# Designing a minibinder against a phage head-tail adapter protein

This site on a phage head-tail adapter protein from Bacillales poses a problem of mixed chemistry. Valines, a methionine and a tryptophan lie among arginines and glutamates, so a binder has to cover nonpolar surface while leaving the neighbouring charges with partners or with water.

Target sequence: MMWRSVVGLIPVTIEKNEYKENVPVDGTPREVMCDVKSVGAREFYQAAAVGMKPEIIIAVRKVEYQDEPKLRYEGTVYHVVRTYSKNGEVLELTCSRFPMGG

The starting design is a helical minibinder of 75 residues: NLSPRERRHYEALLRVQKRLAAELEREARRKGDRERSRAYRIALPLLIAMKAAIEGEEKAVIEMLVDTIYPLLHP

Its first helix lies against the target's strands around Val6 and Met33, and its third helix meets the target loop carrying Trp3 and Arg4. All structures and changes in binding here are predictions, not measurements. Each variant makes substitutions in the best binder so far, called the incumbent.

## 1. Leu13Asn, Glu63Asp, His74Phe

Binder Leu13 rests against target Arg4, Ser5 and Val6, Glu63 forms a salt bridge with target Arg4, and His74 touches target Arg61. With all three replaced, predicted affinity is essentially unchanged, and the starting design stays. Asn13 hydrogen-bonds to the target's Arg4 backbone and touches its Met33, Asp63 keeps the bridge, and Phe74 extends to target Val63 and Glu64. Gains and losses may cancel.

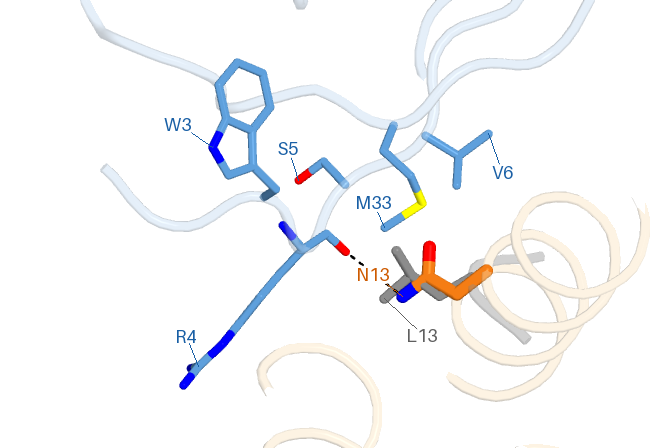
Leu13Asn, with the old side chain in gray, the new one in orange, and target Trp3, Arg4, Ser5, Val6 and Met33 in blue. Only one of the repeated predictions is pictured each time, with dashes for its possible hydrogen bonds; some don't hold up in repeat predictions, and the text doesn't count them.

## 2. Ile42Arg

Arginine replaces Ile42, a second-helix residue with no stable target contact. The modelled interface deteriorates sharply, and no reliable binding pose emerges. An effect on the binder's own fold is possible, but the contacts offer no explanation.

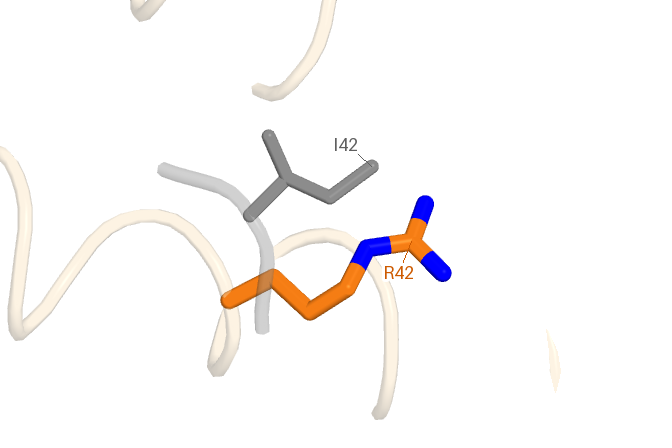
Ile42Arg, with no target residue near enough to draw.

## 3. Leu13His, Gln17Phe, Tyr70Trp

Binder Leu13 lies along target Arg4 to Val6. Gln17 and Tyr70 both touch target Met33, and Tyr70 also packs against and hydrogen-bonds to target Trp3. Predicted affinity falls steeply. The binder cannot be placed with confidence, perhaps because the new rings crowd a shared patch.

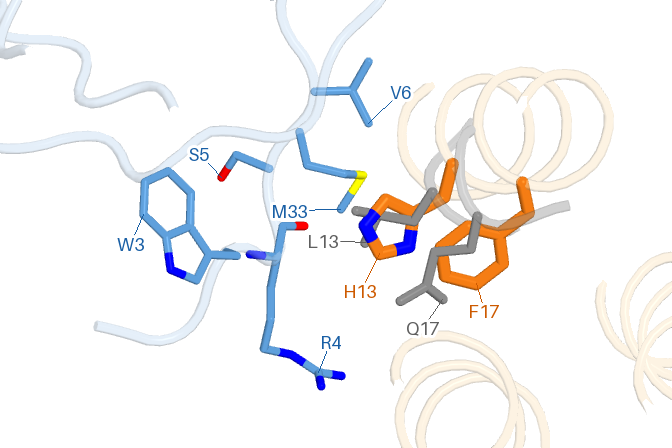
Leu13His and Gln17Phe beside target Trp3 to Val6 and Met33.

## 4. His9Asn, Ile42Arg, His74Tyr

Binder His9 hydrogen-bonds to the target's Arg4 backbone and touches its Ser5. Ile42 has no steady partner, and His74 leans on target Arg61. The modelled interface improves greatly, and all three substitutions pass into the new incumbent.

Asn9 keeps the backbone bond, while Tyr74 packs against target Met33 and Arg61 and hydrogen-bonds to target Glu64. Binder Tyr70 gains a hydrogen bond to target Arg61. Tyr74, offering both a ring and a hydroxyl, is a plausible contributor, though its effect is not isolated. Arg42 still makes no steady contact, and why it is tolerated here but not alone is unclear.

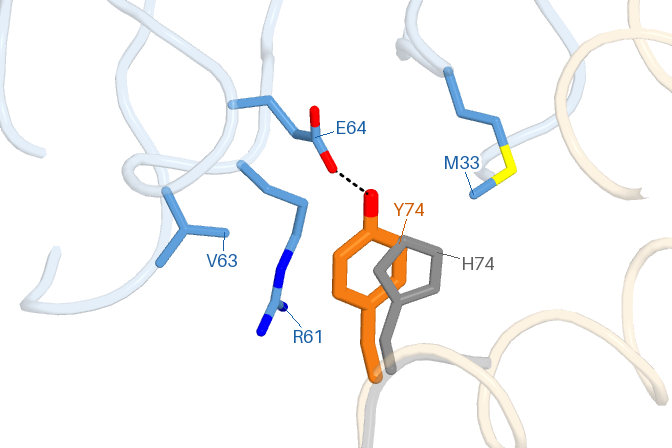
His74Tyr among target Met33, Arg61, Val63 and Glu64.

## 5. Leu13Glu, Leu20Phe, Val66Ile

In the incumbent, Leu13 sits on target Arg4 and Val6, Leu20 grazes target Met33 and Glu64, and Val66 brushes target Trp3 and Arg4. The variant is far inferior by the score and has no dependable pose. Burying a carboxylate beside target Val6 could be costly, although the two enlarged side chains may also contribute.

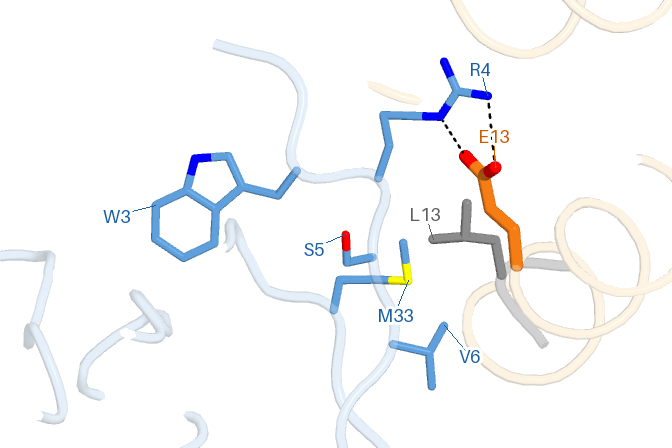
Leu13Glu with target Trp3 to Val6 and Met33.

## 6. Ala12Tyr, Val66Tyr, Tyr74Gln

Binder Ala12 meets target Val6, and Val66 lightly contacts target Trp3 and Arg4. Tyr74 engages target Met33, Arg61 and Glu64. A large fall in predicted affinity follows, leaving the binding geometry uncertain. Tyrosine may not fit where alanine sits, and glutamine gives up the ring at position 74.

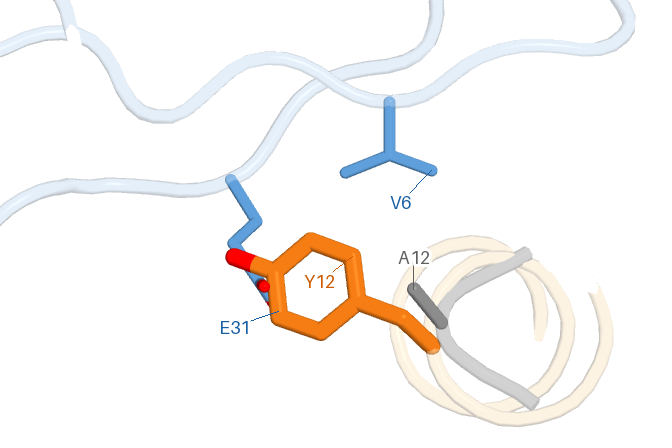
Ala12Tyr near target Val6 and Glu31, with the variant laid onto the incumbent's pose.

## 7. Arg15Lys

Lysine replaces binder Arg15, which forms a salt bridge with target Glu31. Predicted affinity falls. Lys15 keeps the charge but hardly reaches the glutamate, suggesting that the pairing depends on arginine's length and broad guanidinium group.

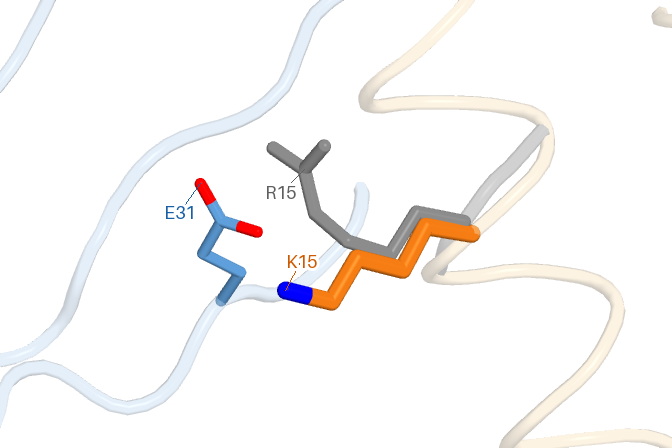
Arg15Lys and target Glu31.

## 8. Asp67Gln

Binder Asp67, which joins Glu63 in pairing with target Arg4, becomes a neutral glutamine. The modelled interface deteriorates. Gln67 rests against target Met2 instead, and that contact apparently does not repay the lost salt bridge.

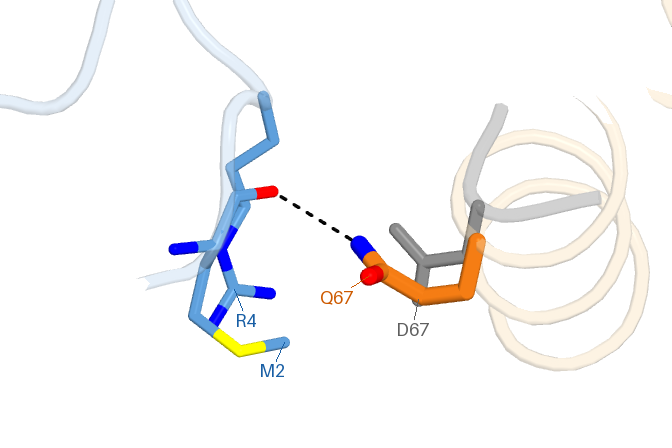
Asp67Gln with target Met2 and Arg4.

## 9. Glu25Arg

This substitution reverses the charge of a first-helix residue that has no lasting target contact. Predicted affinity rises, and Arg25 is carried forward. It has no steady partner either, so contacts do not explain the gain. Longer-range electrostatics or an effect within the binder might.

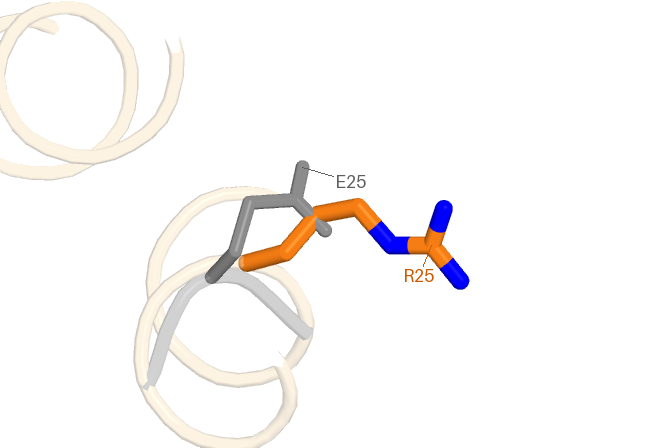
Glu25Arg, with no target residue within drawing distance.

## 10. Ala12Pro

Proline replaces binder Ala12, whose methyl group lies against target Val6. By the score, the result is far inferior. Pro12 still touches that valine, but binder Gln17 loses its contact with target Met33. Proline lacks the backbone NH needed for helical hydrogen bonding and probably distorts the first helix.

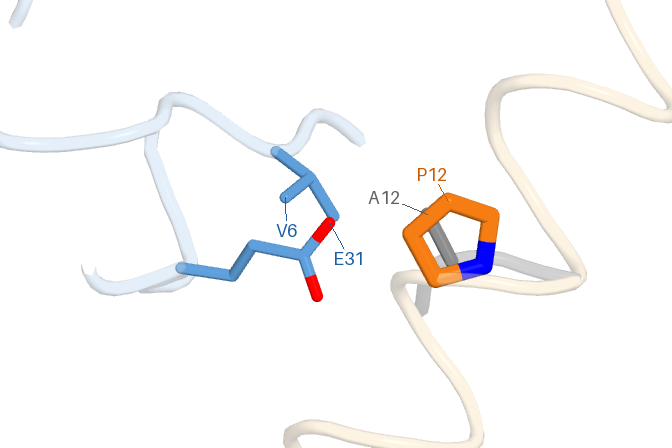
Ala12Pro beside target Val6 and Glu31.

## 11. Tyr70Met

Binder Tyr70 packs against the target's Trp3, Met33 and Arg61 and hydrogen-bonds to the tryptophan and the arginine. With methionine in its place, predicted affinity falls. Met70 retains packing against target Trp3 and Met33 only. A flexible chain seems to fill this space less well than a ring.

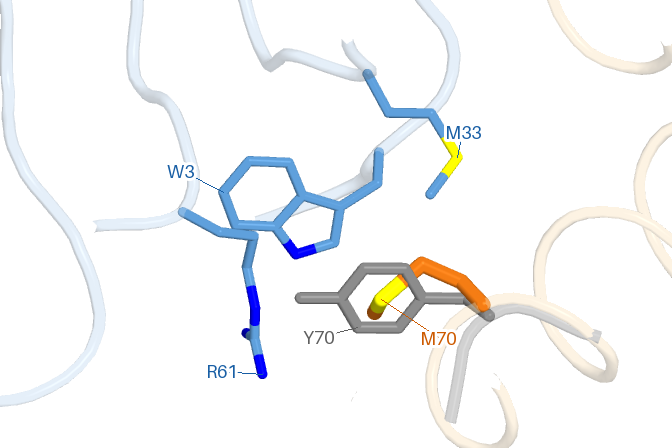
Tyr70Met among target Trp3, Met33 and Arg61.

## 12. Glu63Asp, Tyr70His, Tyr74Phe

Binder Glu63 pairs with target Arg4, and Tyr70 spans target Trp3, Met33 and Arg61. Tyr74 covers target Met33, Arg61, Val63 and Glu64, hydrogen-bonding to the last. The modelled interface deteriorates severely, with no trustworthy pose. A shorter acid, a smaller ring and a missing hydroxyl may together loosen the grip of the binder's C-terminal end.

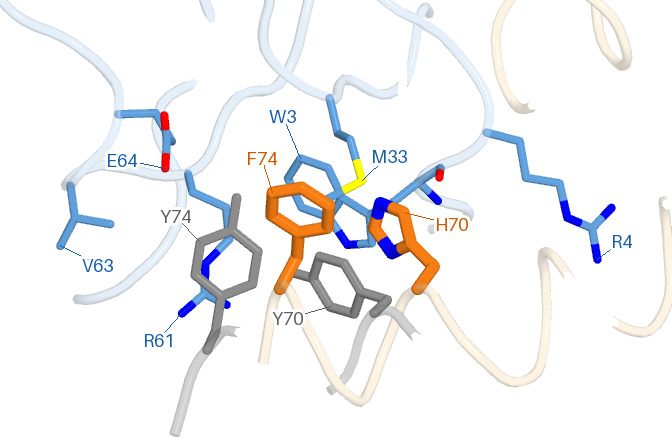
Tyr70His and Tyr74Phe laid onto the incumbent's pose, with target Trp3, Arg4, Met33, Arg61, Val63 and Glu64.

## 13. Arg15Tyr

Tyrosine takes the place of binder Arg15, the salt-bridge partner of target Glu31. Predicted affinity falls a long way. Tyr15 only skims the glutamate, and binder Val16 loses contact with target Met33. As with lysine, the likely cost is the lost bridge, and here the positive charge goes too.

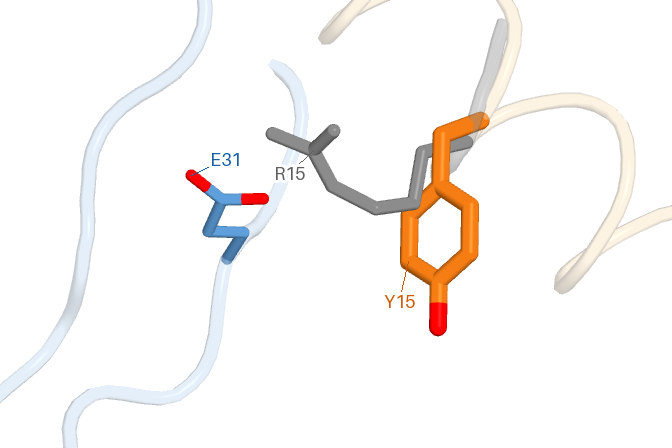
Arg15Tyr and target Glu31.

## 14. Leu13Phe

Binder Leu13, now nestled among target Arg4, Val6 and Met33, becomes phenylalanine. This variant is much inferior by the score and yields no convincing complex. Since nothing else changes, a reasonable inference is that the space is too tight for a rigid aromatic ring.

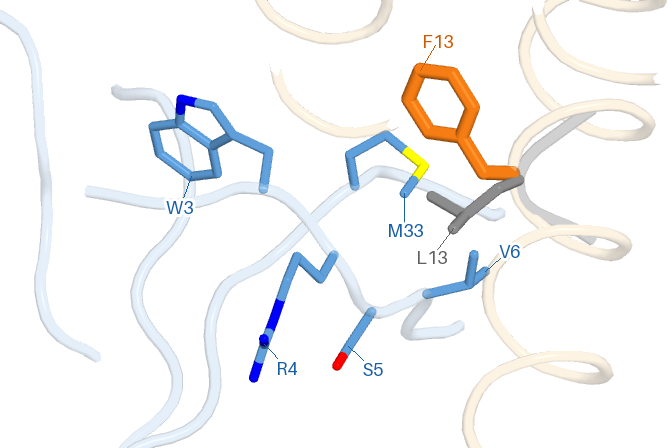
Leu13Phe next to target Trp3 to Val6 and Met33.

## 15. Arg5Val, Val16Leu, Tyr70Phe

Binder Arg5 forms a salt bridge with target Glu74, and Val16 sits among target Val6, Glu31, Val32 and Met33. Tyr70 hydrogen-bonds to target Trp3 and Arg61. The modelled interface deteriorates greatly.

Val5 loses the bridge and Phe70 the hydrogen bonds, although Phe70 and Leu16 keep their packing partners. Binder Ala12 comes away from target Val6, and Tyr74 from target Arg61. The longer leucine may prop the surfaces apart, but its effect cannot be separated from the polar losses.

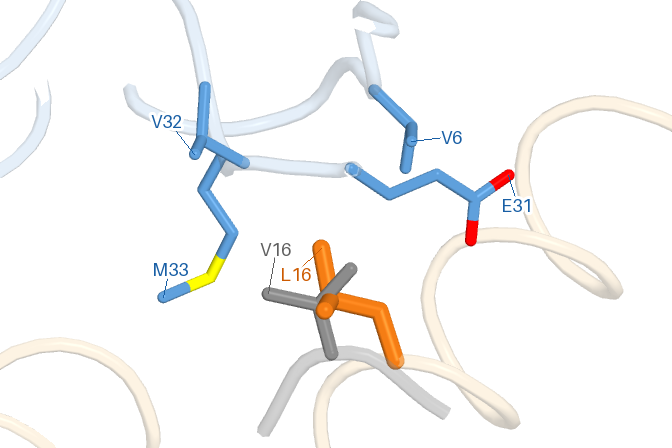
Val16Leu among target Val6, Glu31, Val32 and Met33.

## 16. Leu20Met, Glu35Arg, Leu44Lys

Binder Leu20 makes only glancing contact with target Met33 and Glu64, while Glu35 and Leu44 on the second helix make no steady contact. The variant is superior by the score and becomes the incumbent. Met20 settles against target Met33, which binder Val16 relinquishes. Methionine's flexible reach may help, as may the added positive charge, though Arg35 and Lys44 find no stable target partner.

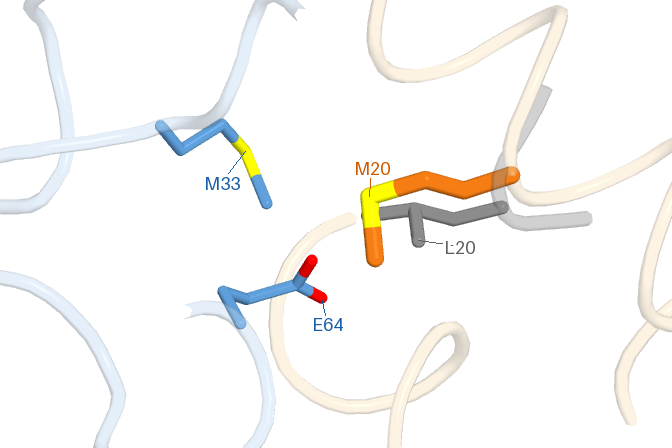
Leu20Met with target Met33 and Glu64.

## 17. Val61Ile

Binder Val61, on the third helix and without steady target contact, grows by a methylene group. Predicted affinity falls sharply, and the pose becomes unreliable. Interface contacts do not account for this, though the binder's internal packing could be disturbed.

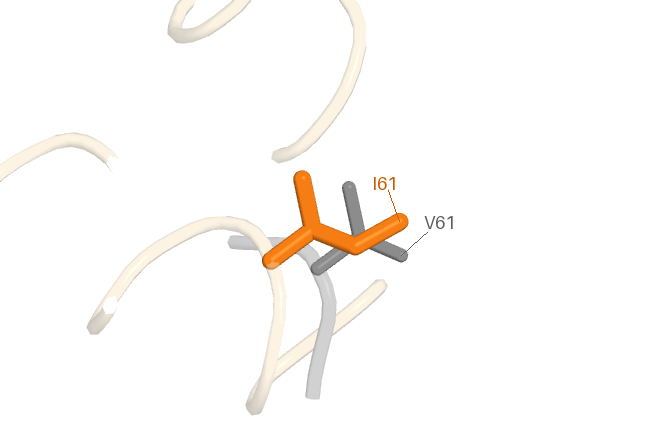
Val61Ile laid onto the incumbent's pose, with no target residue close enough to show.

## 18. Tyr70Phe

In the current incumbent, Tyr70 lies against target Trp3 and Met33 and hydrogen-bonds to the tryptophan. Removing its hydroxyl leaves predicted affinity about level, so tyrosine stays. Phe70 packs against target Trp3, Met33 and Arg61, which suggests that the ring matters more than the hydrogen bond.

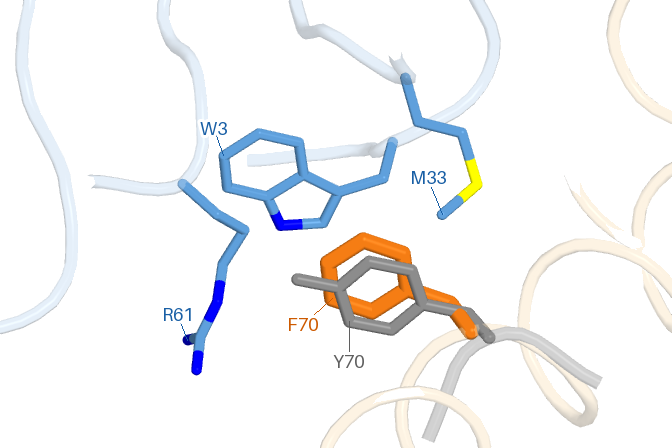
Tyr70Phe among target Trp3, Met33 and Arg61.

## 19. Leu13Tyr, Arg19Lys, Tyr74Trp

Binder Leu13 contacts target Arg4 and Val6, and Arg19 hydrogen-bonds to the backbone of target Glu31. Tyr74 covers target Met33, Arg61 and Val63 and bonds to target Glu64. The modelled interface deteriorates badly, leaving no credible pose. A ring at position 13 is a likely cause, given the result for Leu13Phe, but the other substitutions are not tested alone.

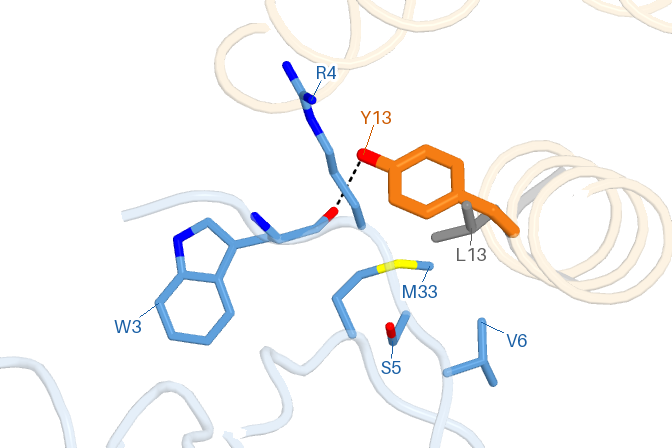
Leu13Tyr beside target Trp3 to Val6 and Met33.

## The final design and what the target favors

Variant 16 is the best overall, with predicted affinity far above that of the start and a confidently modelled interface. It carries His9Asn, Leu20Met, Glu25Arg, Glu35Arg, Ile42Arg, Leu44Lys and His74Tyr.

Final sequence: NLSPRERRNYEALLRVQKRMAAELRREARRKGDRRRSRAYRRAKPLLIAMKAAIEGEEKAVIEMLVDTIYPLLYP

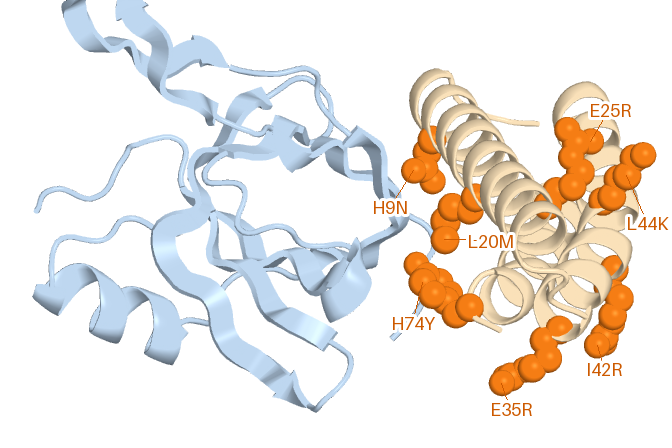
The final complex, with the target in pale blue, the binder in pale orange and side chains that differ from the start as orange spheres.

Over target Val6, the predictions favor compact side chains on the binder's first helix: Ala12, Leu13 and Val16. Asparagine at 13 is tolerated in one combination. Further along, binder Gln17 and Met20 cover target Met33. Position 70 favors tyrosine or phenylalanine against target Trp3 and Met33. At 74 the best designs have tyrosine, which combines packing with a hydrogen bond to target Glu64.

Around this patch, the predictions favor well-matched charges, most clearly arginine at 15 for target Glu31 and aspartate at 67 for target Arg4. The final binder also pairs Glu63 with target Arg4 and Arg5 with target Glu74, while its Asn9 and Arg19 hydrogen-bond to the target backbone, though none of these is tested alone.

The predictions disfavor rings at binder position 13, proline at 12, methionine at 70 and loss of the salt bridges at 15 and 67. Away from the interface, added positive charge can help, as at 25, but Ile42Arg alone and Val61Ile show that positions without target contact can still carry a large predicted cost.